User: The target is a bacterial HepT-like domain-containing protein: MNICQQIEKRINVECLLIDKVVDRALLAWAEAGKYPEVQSLYLDSVALNLHGFYTGIERLFELIARHIDESVPSDKNWHRSLLKQMTEKYKKL

The starting design is a 92-residue minibinder: SMSLIEKFIILVKIAVSLFKQAKKSGKSKHRKAAKVDGKEIVDLADVLIEILDDDDSEEDKKIKKELKASANSLDKYLKILDDDDKKKKKKK

Computed backbone of the complex, before any changes:
Amino acid sequence: MNICQQIEKRINVECLLIDKVVDRALLAWAEAGKYPEVQSLYLDSVALNLHGFYTGIERLFELIARHIDESVPSDKNWHRSLLKQMTEKYKKL
Amino acid sequence: SMSLIEKFIILVKIAVSLFKQAKKSGKSKHRKAAKVDGKEIVDLADVLIEILDDDDSEEDKKIKKELKASANSLDKYLKILDDDDKKKKKKK
Repeated sequence: MNICQQIEKRINVECLLIDKVVDRALLAWAEAGKYPEVQSLYLDSVALNLHGFYTGIERLFELIARHIDESVPSDKNWHRSLLKQMTEKYKKL
Repeated sequence: SMSLIEKFIILVKIAVSLFKQAKKSGKSKHRKAAKVDGKEIVDLADVLIEILDDDDSEEDKKIKKELKASANSLDKYLKILDDDDKKKKKKK
């Protein structure tokens, strides 16, 4: 498997993980509405999977920055710098 | 099967509802976690709005418009939560 195929495979794996996190968040949200006595446990699961979702999206951005842009921010606020880089590089207007 | 952006819009709407529940309950643990995750979600939505292609497809335009509306609702609600916390606690 060449380097480009390895990067594509890694991106696909991250997308699948994001899908699983979305599915768990949706399920927990639905179950929270059905079971008031344990609603707080389901809402904690929703919050956890929302965290996993945005972390997954940031990993996708890091993969693009590292392997396509070949430049990854390394300052103290690197995650915000990464978001700015994505906007600047891929902005349509 | 839903696209990733459509899933993101649904999760933003769930985040708004979760934050409303956290406000009603008054539990500061859920409110603190919700504020941190909510701010990150708004920041990601802003990036996606800037880079999303809204070509000739009306579906893409509708999706981008809906993402903007959902992210704006979440941002407004996070500001309301932040203002409420400042009024309860006279810190800084």

Where does it sit?

Expert: Mainly through its first and third helices, it covers a helical, largely hydrophobic target surface that includes Trp29, Leu50, Tyr54 and Phe61. All structures and binding effects here are computed, not measured.

User: What does Lys7His do to the binder?

Expert: Lys7, in helix 1, forms a salt bridge with target Asp19 and touches target Val22. Predicted binding is reduced, and no reliable pose emerges. Shorter, mostly neutral histidine probably cannot keep the charge pair.

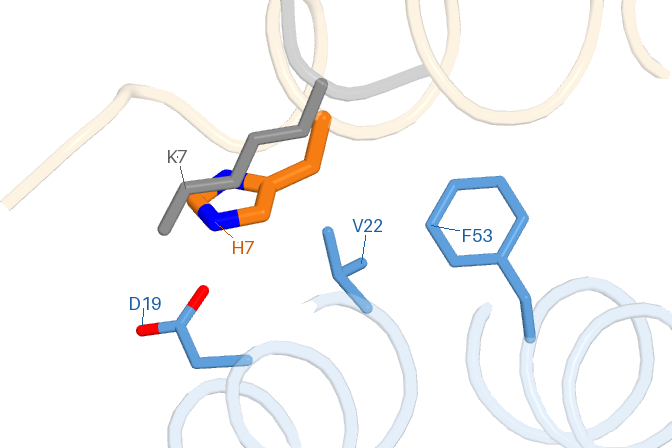
Lys7His overlaid on the earlier pose, with the old side chain gray, the new one orange, and target Asp19 and Val22 blue. These views use one predicted model apiece and draw its polar contacts as dashes; the text follows the consensus of the predictions, so the two can differ.

User: And Ala15Pro?

Expert: Ala15, in helix 1, grazes target Leu50. The calculation disfavors the mutation and cannot place the binder confidently. Proline likely distorts the helix.

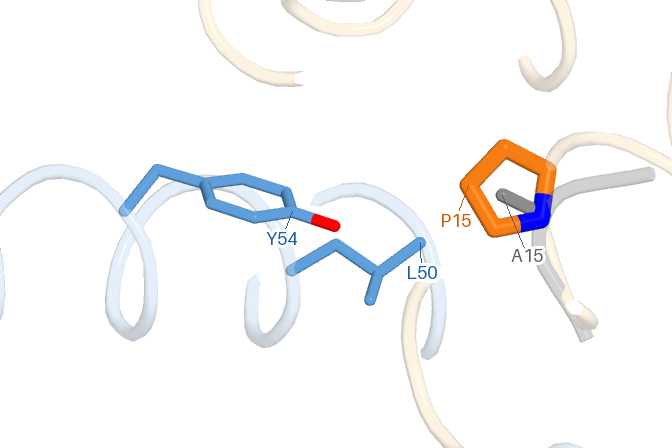
Ala15Pro beside target Leu50 and Tyr54.

User: What about Ile14His?

Expert: Ile14, in helix 1, rests against target Trp29. The variant ranks worse, with an uncertain pose. Histidine may be too polar for this patch.

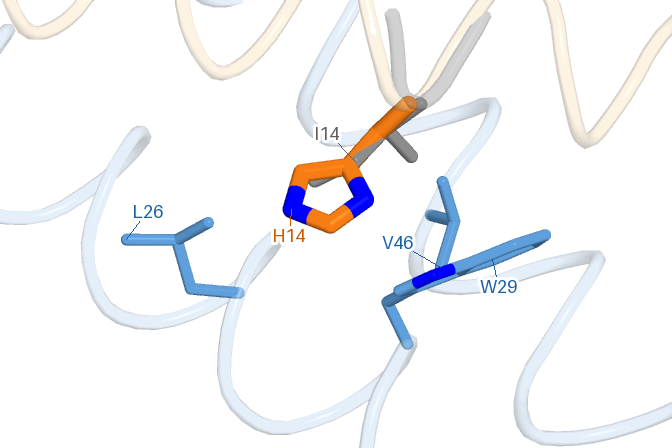
Ile14His overlaid near target Leu26, Trp29 and Val46.

User: Val47His, in helix 3?

Expert: Val47 contacts target Phe61 and Leu83. Predicted binding is weaker and the placement unclear. A bulkier, polar ring probably suits these hydrophobic neighbors poorly.

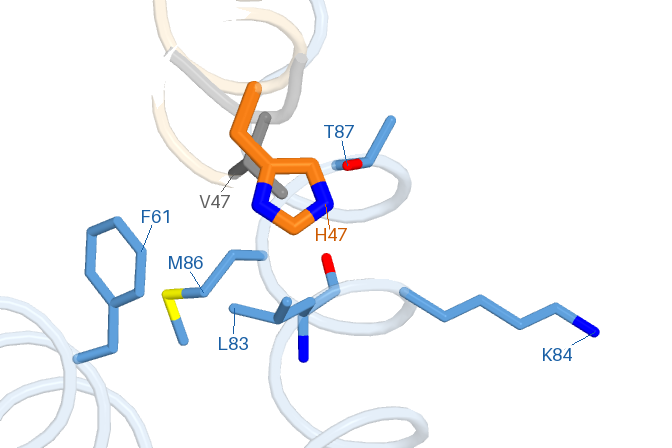
Val47His overlaid near target Phe61 and Leu83.

User: How does Leu18His fare?

Expert: Leu18, in helix 1, lies against target Leu43 and Ala47. The mutation is computed to be unfavorable and gives no dependable pose, perhaps because it buries polar atoms without partners.

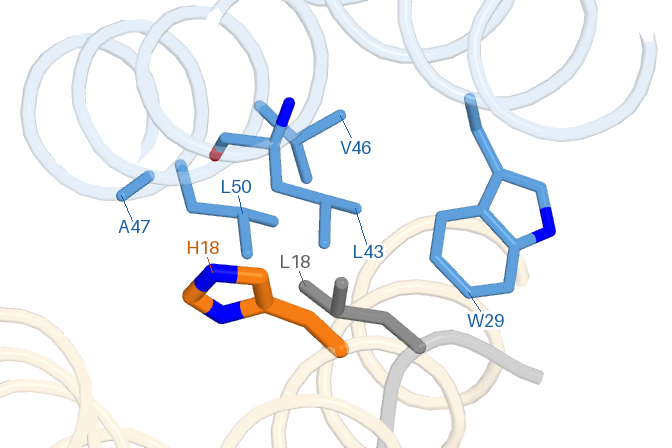
Leu18His among target Leu43, Val46 and Ala47.

User: And Ala15Thr?

Expert: Still in the starting design, Ala15 only brushes target Leu50. Predicted binding is greatly improved, and this becomes the working design. Thr15 hydrogen-bonds to target Tyr54, and the pose shifts: binder Phe8 and Val36 now meet that tyrosine in place of Asp37 and Glu40, while Leu11 reaches target Leu26. The tyrosine probably benefits from both a polar partner and more hydrophobic surroundings.

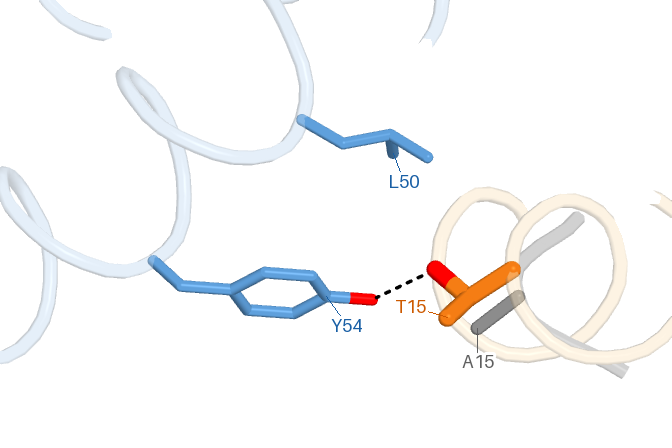
Ala15Thr near target Leu50 and Tyr54, with the old binder overlaid on the new pose.

User: What about Met2Tyr, Leu11Glu, Arg31Val and Ala34Gln together?

Expert: Met2, in a loop, grazes target Leu26. Leu11, in helix 1, contacts target Val22, Leu26, Leu50 and Phe53. In helix 2, Arg31 touches target Leu43 and pairs with target Asp44, while Ala34 makes a backbone hydrogen bond with target His51. The variant ranks far worse, with no reliable pose. Burying a charge at position 11 is a plausible cause, though no mutation is isolated.

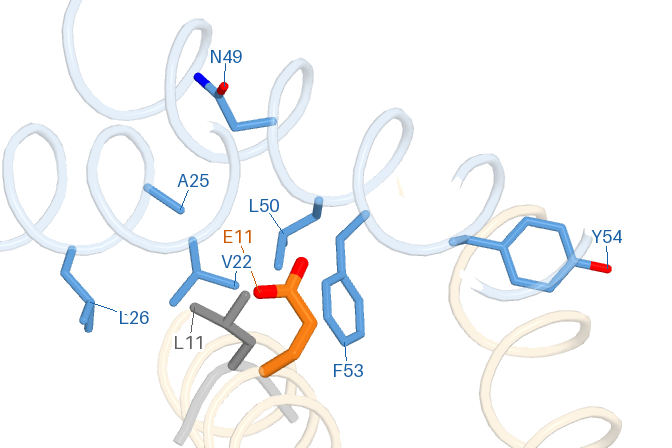
Leu11Glu among target Val22, Leu26, Leu50 and Phe53.

User: Met2Ile, Gln21Ile, Ile41Val and Glu50Ile?

Expert: Met2 skims target Leu26, and Gln21, in helix 1, skims target Trp29, Gln39 and Leu43. In helix 3, Ile41 contacts target Tyr54 and Glu50 grazes target Arg80. Predicted binding is much weaker. In a shifted pose, Ile21 meets target Trp29 and Leu43, and Ile50 meets target Leu83. Val41 still touches target Tyr54, but binder Val36 leaves it. These mixed changes do not clearly explain the drop.

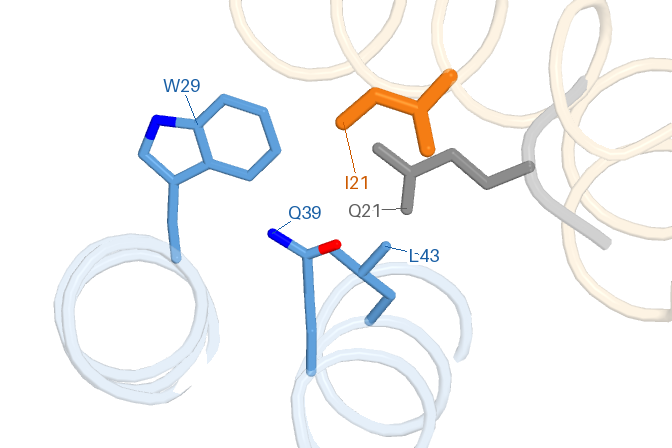
Gln21Ile beside target Trp29, Gln39 and Leu43.

User: How about Leu4Ile, Phe8Asp, Glu40Arg and Leu44Ile?

Expert: In helix 1, Leu4 touches target Ile57, and Phe8 target Phe53 and Tyr54. In helix 3, Glu40 lies near the like-charged target Glu58, and Leu44 spans target Tyr54, Ile57, Glu58 and Phe61. The calculation strongly disfavors the set, leaving the pose unresolved. Trading an aromatic ring for a charge at position 8 may contribute.

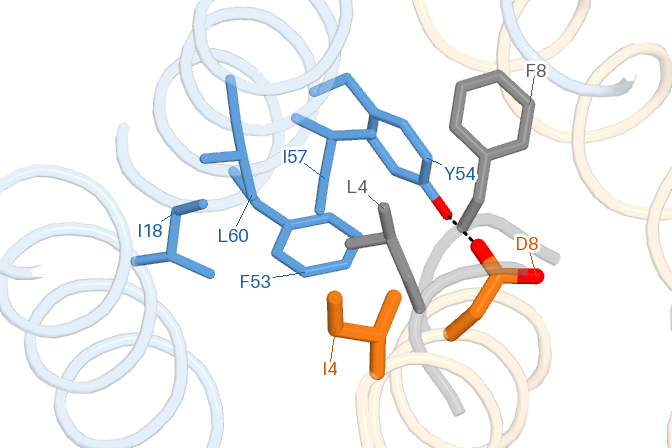
Leu4Ile and Phe8Asp near target Phe53, Tyr54 and Ile57.

User: And Leu11Met, Ile14Leu, Gln21Arg and Asp54Leu?

Expert: Leu11 sits among target Val22, Leu26, Leu50 and Phe53. Ile14 contacts target Trp29, which Gln21 only brushes, and Asp54, in helix 3, has no stable partner. Predicted binding is stronger, making this the working design. Met11 keeps the old contacts, Leu14 adds target Ala25, Val46 and Leu50, Arg21 lies against target Trp29 and Leu43, and Leu54 reaches target Arg80 and Lys84. Broader packing probably helps, but no single mutation can take the credit.

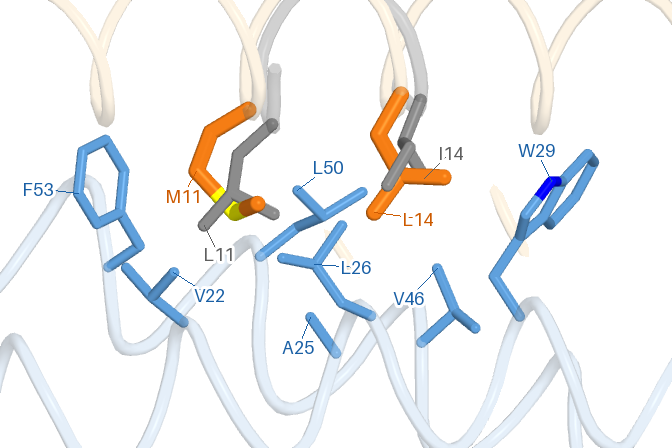
Leu11Met and Ile14Leu with target Val22, Trp29, Val46 and Leu50.

User: Leu18Asn, Glu40His, Val47Ala and Glu50His?

Expert: Leu18 contacts target Leu43, Val46 and Ala47, and Val47 target Phe61. The glutamates lie near target Glu58 and Arg80, respectively. Predicted binding is greatly reduced. Asn18 keeps only target Val46, binder positions 47 and 50 lose steady contact, and helix 2 loses interactions with target Ser40, Leu43 and Asp44. Thinner hydrophobic packing is a likely contributor.

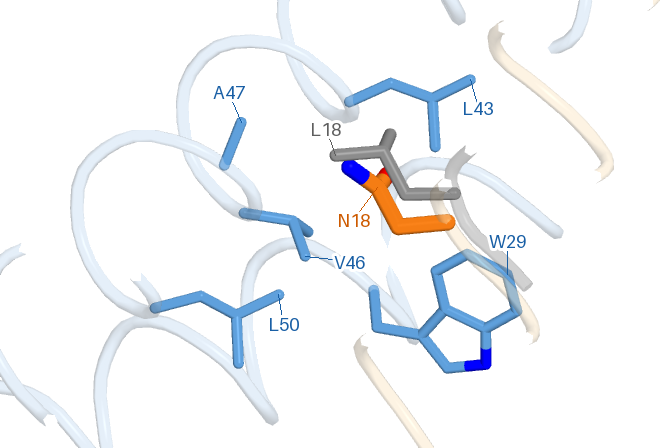
Leu18Asn facing target Leu43, Val46 and Ala47.

User: What of Thr15Val, Lys29His, Ala34Ile and Glu50Tyr?

Expert: Thr15 hydrogen-bonds to target Tyr54, and Lys29, in helix 2, engages target Ser40 and Asp44. Ala34 meets target Ala47 and His51, while Glu50 skims target Arg80. The variant ranks far worse and cannot be placed reliably. Lost polar bonds or crowding at position 34 could be responsible.

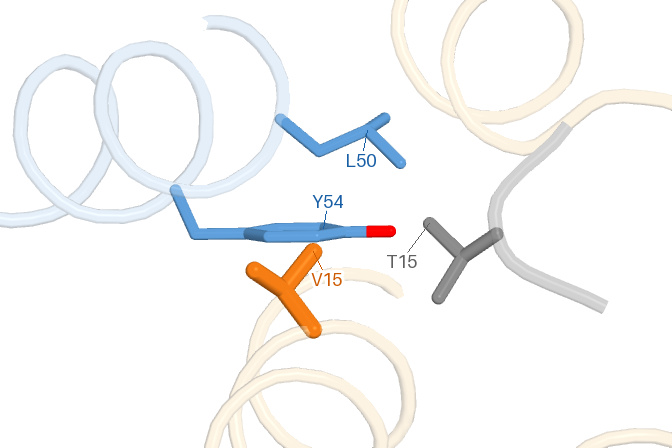
Thr15Val overlaid near target Leu50 and Tyr54.

User: And Leu18Ile alone?

Expert: Leu18 rests on target Leu43, Val46 and Ala47. The mutation is computed to be unfavorable. Isoleucine keeps the same partners, so contacts do not explain it; leucine's shape or greater helix propensity may matter.

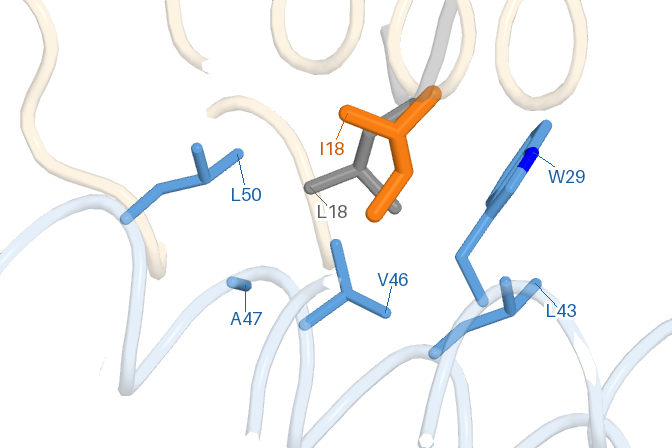
Leu18Ile against target Leu43, Val46 and Ala47.

User: Met11Leu, Lys35Tyr, Ile41Leu and Leu54Tyr?

Expert: Met11 occupies the patch around target Leu50, and loop residue Lys35 touches target His51. Ile41 meets target Tyr54, and binder Leu54 meets target Arg80 and Lys84. Predicted binding is far weaker, with no trustworthy pose. Earlier working designs tolerate Leu11, so suspicion falls more on the other mutations.

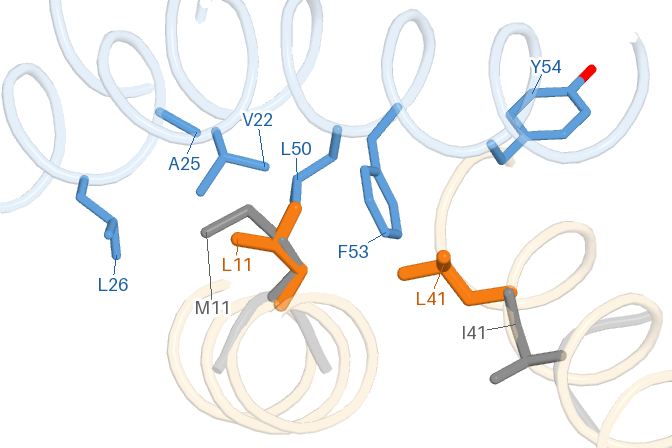
Met11Leu and Ile41Leu near target Leu50, Phe53 and Tyr54.

User: What does Ile51Met do?

Expert: Ile51, in helix 3, contacts target Leu83. The variant ranks worse. Methionine meets target Tyr90 instead, perhaps a poorer anchor for a flexible side chain.

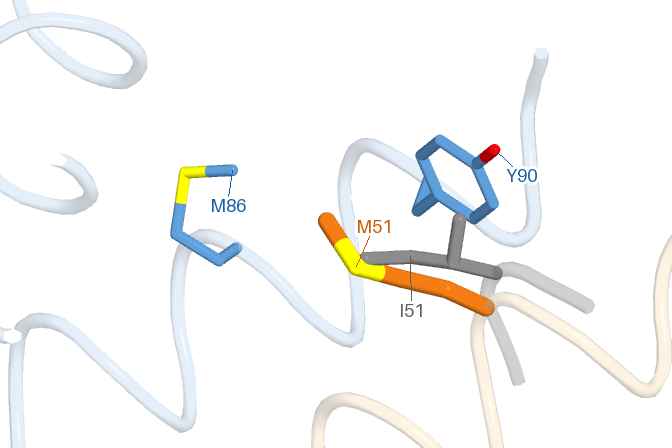
Ile51Met near target Met86 and Tyr90, with the old binder overlaid on the new pose.

User: How about Leu18Tyr, Arg21Glu, Leu54Ala and Asp60Ala?

Expert: Leu18 and Arg21 cover the region around target Leu43, Leu54 touches target Arg80 and Lys84, and Asp60, in helix 4, pairs with target Lys91. Predicted binding is reduced. Tyr18 and Glu21 keep the old partners, and Glu21 adds a hydrogen bond to target Gln39. However, both alanines lose contact, and binder Lys29 loses target Ser40 and Asp44. Those losses may outweigh the gains.

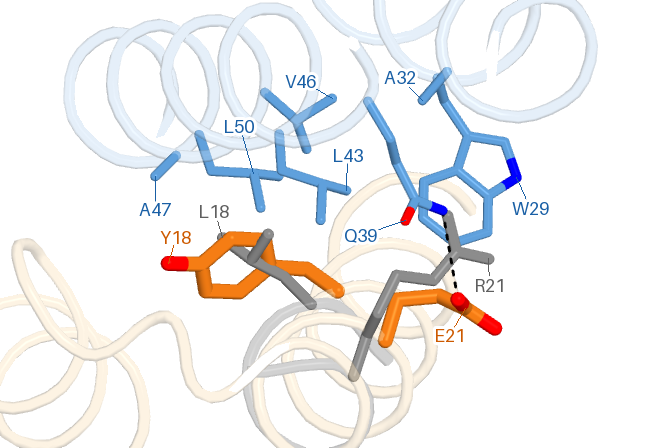
Leu18Tyr and Arg21Glu with target Trp29, Gln39 and Leu43.

User: Which design ranks best overall?

Expert: The one carrying Ala15Thr, Leu11Met, Ile14Leu, Gln21Arg and Asp54Leu ranks far better than the start and has a confidently predicted interface: SMSLIEKFIIMVKLTVSLFKRAKKSGKSKHRKAAKVDGKEIVDLADVLIEILDLDDSEEDKKIKKELKASANSLDKYLKILDDDDKKKKKKK

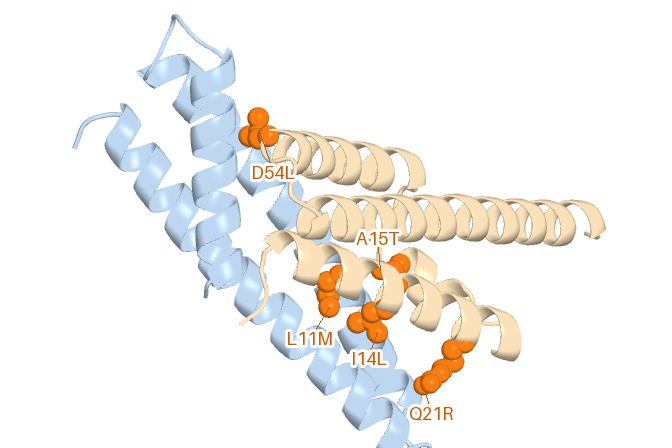
The final complex, with the target pale blue, the binder pale orange and the changed side chains as orange spheres.

User: What does this target want from a binder?

Expert: The predictions favor a hydrophobic face on helix 1: aromatic Phe8 against target Phe53 and Tyr54, with Met11, Leu14 and Leu18 covering the patch around target Val22, Trp29, Val46 and Leu50. The clearest single gain is threonine at 15, a small hydrogen-bonding partner for target Tyr54.

They also favor aliphatic side chains at binder positions 41, 44, 47, 51 and 54, running from target Tyr54 past Phe61 to Lys84. Around the edge, binder Lys7, Lys29 and Asp60 complement the charges of target Asp19, Asp44 and Lys91, respectively.

They disfavor proline at 15, histidine at 7, 14, 18 or 47, and even the conservative Leu18Ile and Ile51Met. Charges within the hydrophobic face also look worth avoiding, though that evidence comes only from combined mutations.